Target, the ribosome assembly RNA-binding protein YhbY: MDKKFLKKLISIGHKLSPLLRISKNGLSESILNELNRALNDHELIKIKIVAAKEERSQISLVIEKLPETIIVQSIGGVLLVYRPSNQSNQKLSNIYRSEKQ

Starting design, a 94-residue minibinder: NNANSKQPLTEPQAVALAEFFKAQNKIKKENKGKISEKTWKKIKKELLKAMAKLHGDEYEKAKKAGDKEAIKQIEARYEAEAQKILKELLKKYQ

Computed backbone of the complex, before any changes:
Amino acid sequence: MDKKFLKKLISIGHKLSPLLRISKNGLSESILNELNRALNDHELIKIKIVAAKEERSQISLVIEKLPETIIVQSIGGVLLVYRPSNQSNQKLSNIYRSEKQ
Amino acid sequence: NNANSKQPLTEPQAVALAEFFKAQNKIKKENKGKISEKTWKKIKKELLKAMAKLHGDEYEKAKKAGDKEAIKQIEARYEAEAQKILKELLKKYQ
């Protein structure tokens, strides 16, 4: 990933609120469905994993197995997650709206 | 399977769901075939049901032992099985 684009994603991420909270109970079908749907719509999302470090690492590994999905930043259980989407649009994409500046 | 959608996935099911999303995204991105959302839900449900039959005990043992190589090998087997089943389901419903 281009270093300038990565820095842009992190900058946008500072303004995002967590869309999804994942507990220590781990990943469910419902959680993964919602995560996949949110990436399709918004391309860049922030999630909060509320669990101990080991459980957080396990959850993060599954997220990274999703297609074309990149964890852009990981701080204290807060993940900034990126996936480019052809199903997004100008109203839904967190990246497009920031480019309007 | 709405009744079970909030329950934690077994490890084979989590691997399989990731494989499902990979295939779904590839097909939609390539605009190959016009599988309805209802049919995608059916394929997903059948895949997760089939993967639930795989036991996760060896994975849990490898995790407790910190055996990273065993974990990789076990995940690769789950991935291959999920890919095989998914290919069969896609053929069945196309």
């Amino acid at each position: 990933m281009d270093k300038k684009f990565l820095k842009k994603l992190i900058s946008i991420g500072h303004k995002l609120s967590p869309l999804l909270r994942i507990s220590k109970n781990g990943l469910s079908e419902s959680i993964l469905n919602e995560l996949n749907r949110a990436l399709n719509d918004h391309e860049l999302i922030k999630i909060k994993i509320v669990a101990a470090k080991e459980e957080r690492s396990q959850i993060s590994l599954v997220i990274e197995k999703l297609p074309e999905t990149i964890i852009v930043q990981s701080i204290g259980g807060v993940l900034l997650v990126y996936r480019p989407s052809n199903q997004s649009n100008q109203k839904l994409s967190n990246i497009y709206r920031s480019e309007k500046q | 399977n709405n009744a079970n959608s909030k329950q934690p996935l077994t490890e084979p099911q989590a691997v399989a769901l990731a494989e499902f999303f990979k295939a779904q995204n590839k097909i939609k991105k390539e605009n190959k075939g016009k599988i309805s959302e209802k049919t995608w839900k059916k394929i997903k449900k059948e895949l997760l049901k089939a993967m639930a039959k795989l036991h996760g005990d060896e994975y849990e043992k490898a995790k407790k032992a910190g055996d990273k190589e065993a974990i990789k090998q076990i995940e690769a087997r789950y991935e291959a099985e999920a890919q095989k089943i998914l290919k069969e389901l896609l053929k069945k419903y196309q």

The site combined a target loop around L27 and S28, the helical stretch from E29 to N36, and the neighbouring segment from K65 to E68. Binder loop residues S5 and L9 formed backbone hydrogen bonds with the target, while L17, A18, F21 and K22 of binder helix 1 lay across it. Binder K44 and L48 rested on target E29, and salt bridges joined binder K29 to target E68 and binder E75 to target K65.

All structures and outcomes here came from computational prediction, and none was confirmed by experiment. Each candidate mutated the working design, meaning the best binder so far.

## Candidate 1: K6N

K6N left predicted affinity about the same and was not kept. The loop lysine had only grazed target S28 and S30. Asparagine formed a hydrogen bond to S30, which may have been worth little more than the bonds to water it replaced.

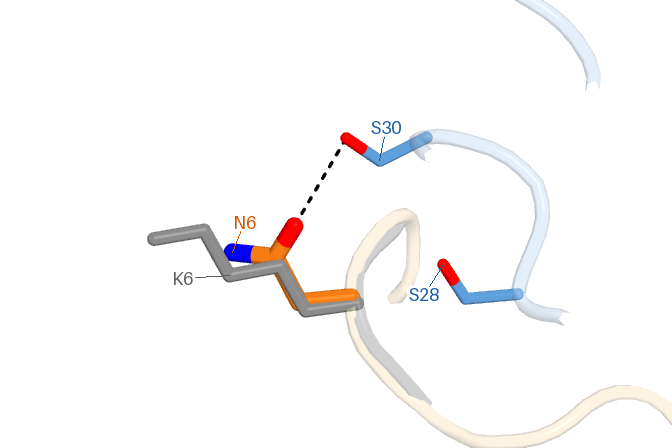
K6N beside target S28 and S30, with the old side chain gray, the new one orange and target residues blue. Dashes in these pictures mark polar contacts in a single prediction; the text counts only contacts that most of the models share.

## Candidate 2: L9V, L17R, N25L

Together, L9V, L17R and N25L came out behind in the prediction. Binder L9 had packed against target S28 and E29, and L17 against E29 and L32, while binder N25 was peripheral. The candidate could not be placed reliably. Shortening L9 or bringing charge beside target L32 might have hurt, but neither was tested alone.

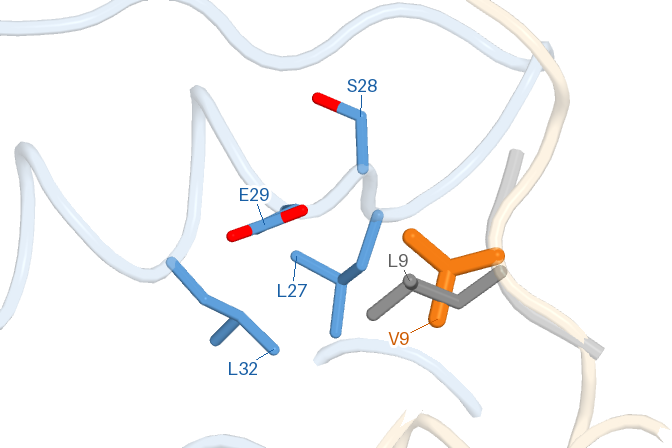
L9V laid onto the earlier pose, with target L27, S28, E29 and L32.

## Candidate 3: P8S

With P8S, the modelled interaction got weaker. The proline had made only glancing contact with target N25 and L27, and the new binding mode was uncertain. Because proline restricts the backbone, it may have held binder L9 in position for its hydrogen bond to target L27.

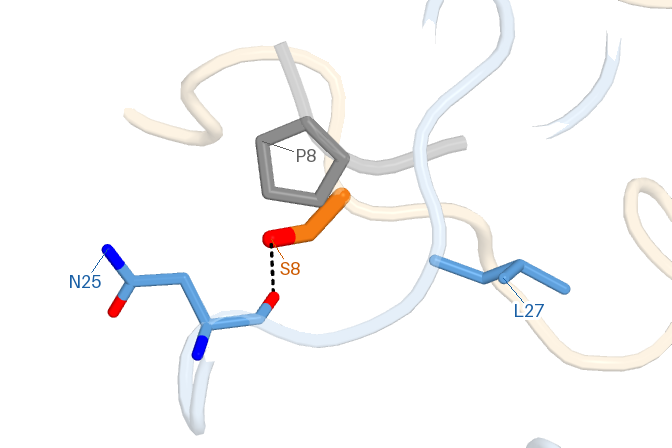
P8S near target N25 and L27.

## Candidate 4: Q7Y, L48Y, K63R

The combination of Q7Y, L48Y and K63R underperformed in silico. Binder Q7 had skimmed target L27 to E29, L48 had rested on E29, and K63 on Q58. Larger side chains could have crowded these spots, though no dependable pose was available to show it.

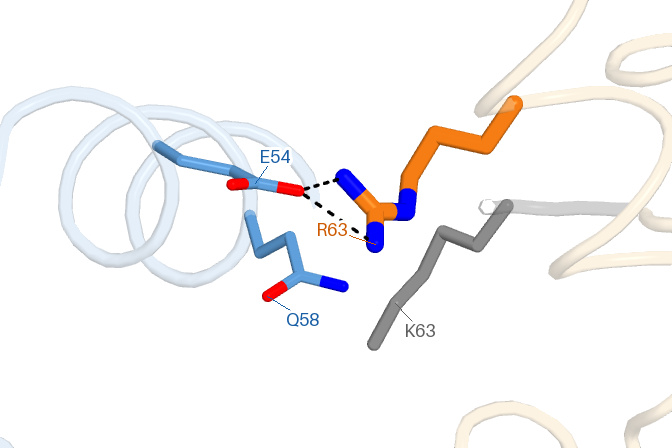
K63R with target E54 and Q58.

## Candidate 5: F21L

F21L decreased predicted affinity. The phenylalanine had bridged two parts of the target, touching L32, N33 and N36 on one side and L66 and P67 on the other. Leucine gave no trustworthy pose. Although hydrophobic, it probably lacked the breadth to span both.

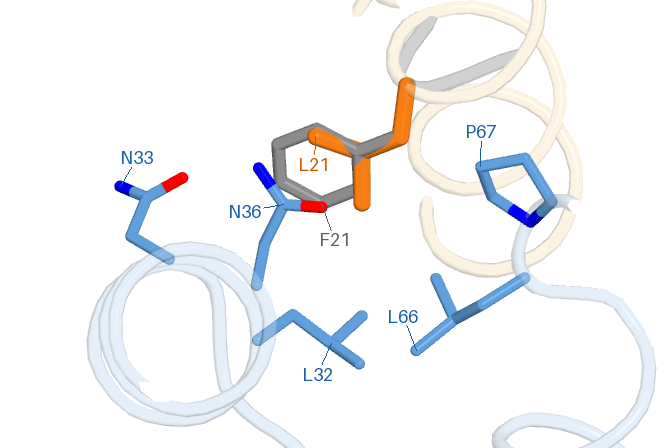
F21L superimposed on the earlier pose, with target L32, N33, N36, L66 and P67.

## Candidate 6: F21A

F21A came out far behind in the prediction, and its placement was unresolved. A methyl group would leave most of the space between target L32 and P67 empty, consistent with a larger loss than leucine caused.

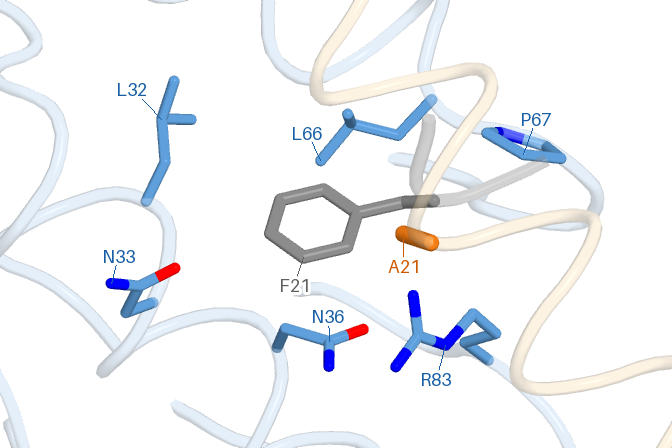
F21A among target L32, N33, N36, L66, P67 and R83.

## Candidate 7: A18Q

A18Q was expected to reduce affinity. The alanine had sat against target K65 and L66. No reliable complex emerged, but glutamine may have been too long for this close approach, or too polar beside L66.

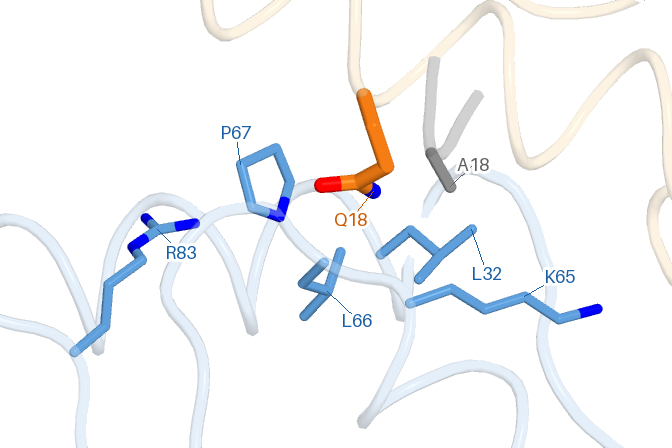
A18Q with target L32, K65, L66, P67 and R83.

## Candidate 8: Q7F

Q7F weakened the modelled interaction and left the pose in doubt. The glutamine's faint contacts with target L27, S28 and E29 did not explain the loss. Along with candidate 4, the result suggested that an aromatic ring suited this loop position poorly.

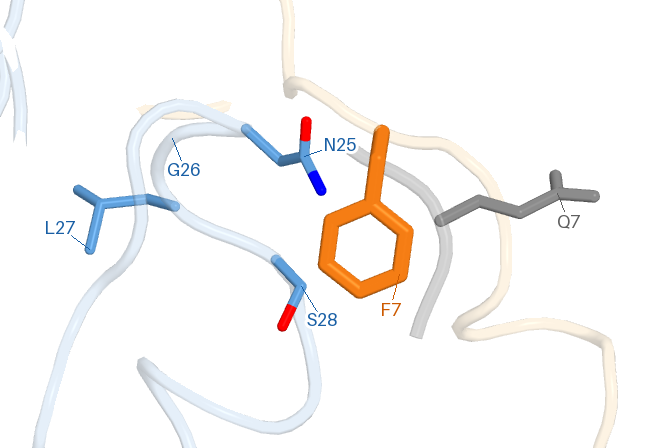
Q7F beside target N25, G26, L27 and S28.

## Candidate 9: P8H, K44Y, K63E

Predicted affinity fell with P8H, K44Y and K63E. Binder K44 had packed against target E29 and hydrogen-bonded to N33, and K63 had touched Q58. Losing a positive charge near E29 was one plausible cause and losing the loop proline another, but the mutations came together and the geometry was uncertain.

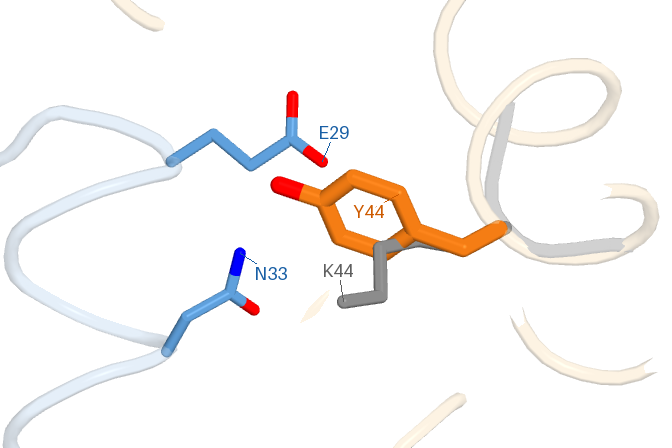
K44Y overlaid on the earlier pose, with target E29 and N33.

## Candidate 10: L17F, L48M, E75Y

L17F, L48M and E75Y together came out about level in the prediction. Binder F17 kept target E29 and L32 and reached N33, while M48 nearly lost E29. Y75 gave up the salt bridge to target K65 but packed against K65 and L61. Gains and losses may have cancelled. The starting sequence remained the working design.

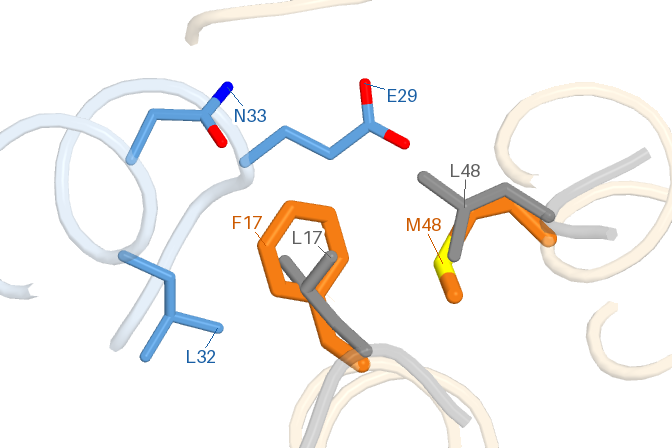
L17F and L48M with target E29, L32 and N33.

## Candidate 11: N25M, I35L, I71M

With N25M, I35L and I71M, predicted affinity increased greatly, and all three entered the working design. Binder N25 had merely brushed target N36, N40, P67 and R83, whereas methionine packed against P67 and E68. Binder positions 35 and 71 made no persistent target contact before or after. The longer, nonpolar side chain at 25 was therefore the likeliest contributor, although it was never isolated.

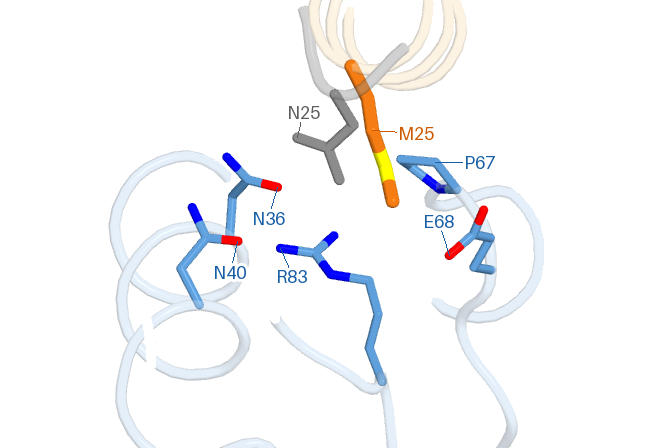
N25M with target N36, N40, P67, E68 and R83.

## Candidate 12: F21I

F21I underperformed the new working design by a wide margin in silico and had no clear binding mode. Isoleucine branches close to the backbone and presumably could not reproduce the ring's flat reach from target L32 to P67.

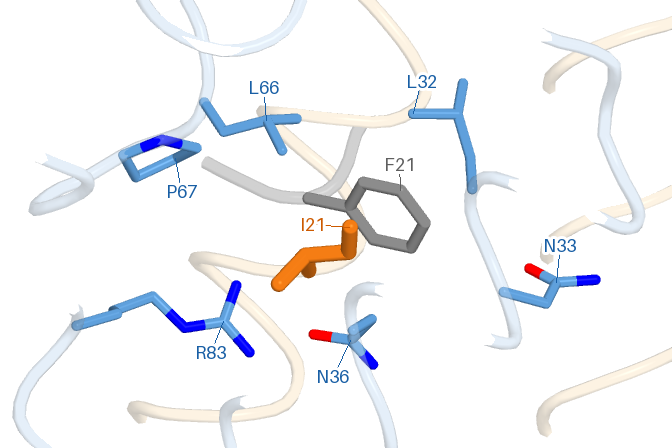
F21I among target L32, N33, N36, L66, P67 and R83.

## Candidate 13: N2D, V15R, F21M

N2D, V15R and F21M made the modelled interaction much weaker, with no credible pose. Binder N2 had scarcely met target R21, and V15 had scarcely met target K65. Earlier results pointed to the missing ring at binder position 21, though arginine near K65 could have added repulsion.

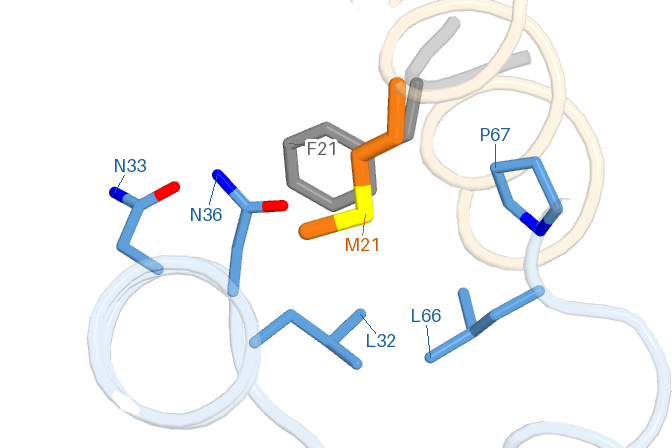
F21M with target L32, N33, N36, L66 and P67.

## Candidate 14: A18V

A18V was expected to enhance affinity and was carried forward. In the working design, alanine packed only against target K65. Valine reached L66 as well, and binder M25 gained contact with target R83. A small nonpolar addition apparently fitted where the longer, polar glutamine had not.

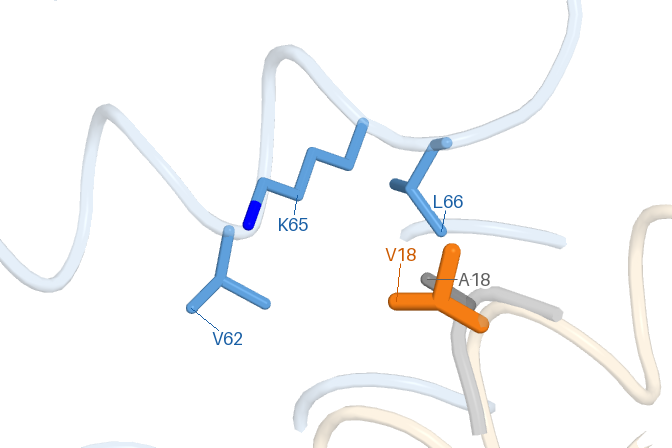
A18V beside target V62, K65 and L66.

## Candidate 15: S5P

Predicted affinity was essentially unchanged by S5P, so serine stayed. Both residues packed against target E29 and made backbone hydrogen bonds with E29 and S30. This position seemed to work mainly through its main chain.

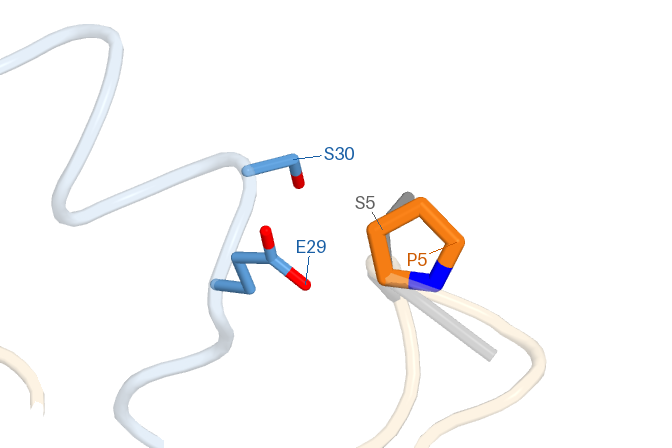
S5P next to target E29 and S30.

## Candidate 16: L17M

L17M outperformed the working design in silico and was adopted. Methionine touched the same target residues as leucine, E29 and L32, while binder V18 lost its contact with target L66. The contacts did not account for the gain, though a flexible, unbranched chain may have settled more comfortably.

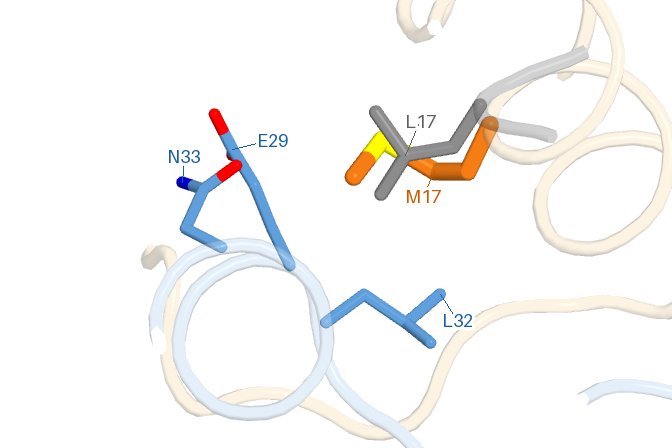
L17M with target E29, L32 and N33.

## Candidate 17: F21L, K45R, K68V

The set F21L, K45R and K68V sharply decreased predicted affinity and was discarded. Binder F21 had contacted target L32, N36, L66 and P67, but leucine retained only N36. R45 lost the packing and salt bridge that K45 had made with target E29, although binder K44 gained a salt bridge there. Binder position 68 had no lasting target contact either way. The lost ring probably mattered, as in candidate 5, and K45R may have compounded it.

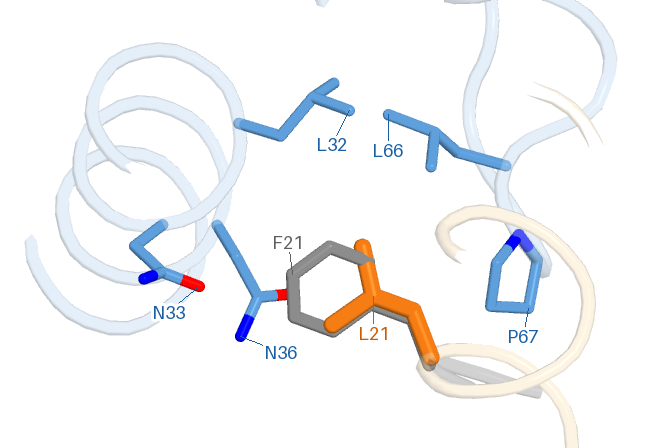
F21L with target L32, N33, N36, L66 and P67.

## The resulting design

The best design overall was candidate 16: NNANSKQPLTEPQAVAMVEFFKAQMKIKKENKGKLSEKTWKKIKKELLKAMAKLHGDEYEKAKKAGDKEAMKQIEARYEAEAQKILKELLKKYQ

It carried L17M, A18V, N25M, I35L and I71M, and came out far ahead of the start in the prediction, with a confidently modelled interface.

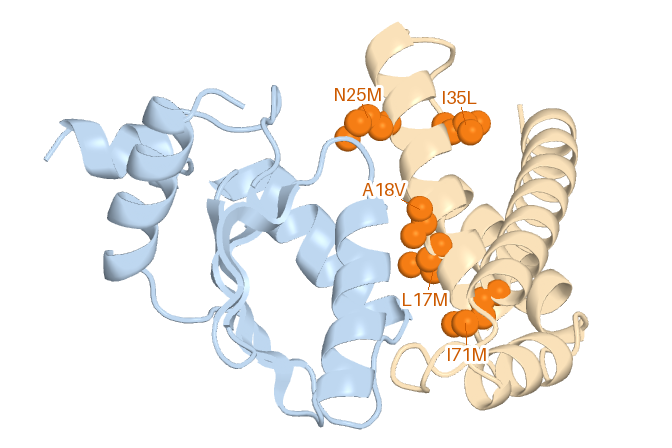
The whole final complex, with the target pale blue, the binder pale orange and side chains that differ from the start as orange spheres.

The predictions favored a nonpolar face on binder helix 1, covering the target between L32 and P67. Its centre was phenylalanine at 21, and every candidate that replaced it fell behind. Around it, they preferred methionine at 17 against target E29 and L32, compact valine at 18 against K65, and probably methionine at 25 against P67, E68 and R83.

The favored design also kept the backbone hydrogen bonds of binder S5 and L9, with proline at 8. Complementary charges lined the interface: binder K44 and K45 at target E29, binder K29 at target E68, and binder E75 at target K65, although none was tested alone. The predictions argued against smaller or aliphatic residues at binder position 21, a long polar side chain at 18, an aromatic ring at 7, and removing the proline at 8.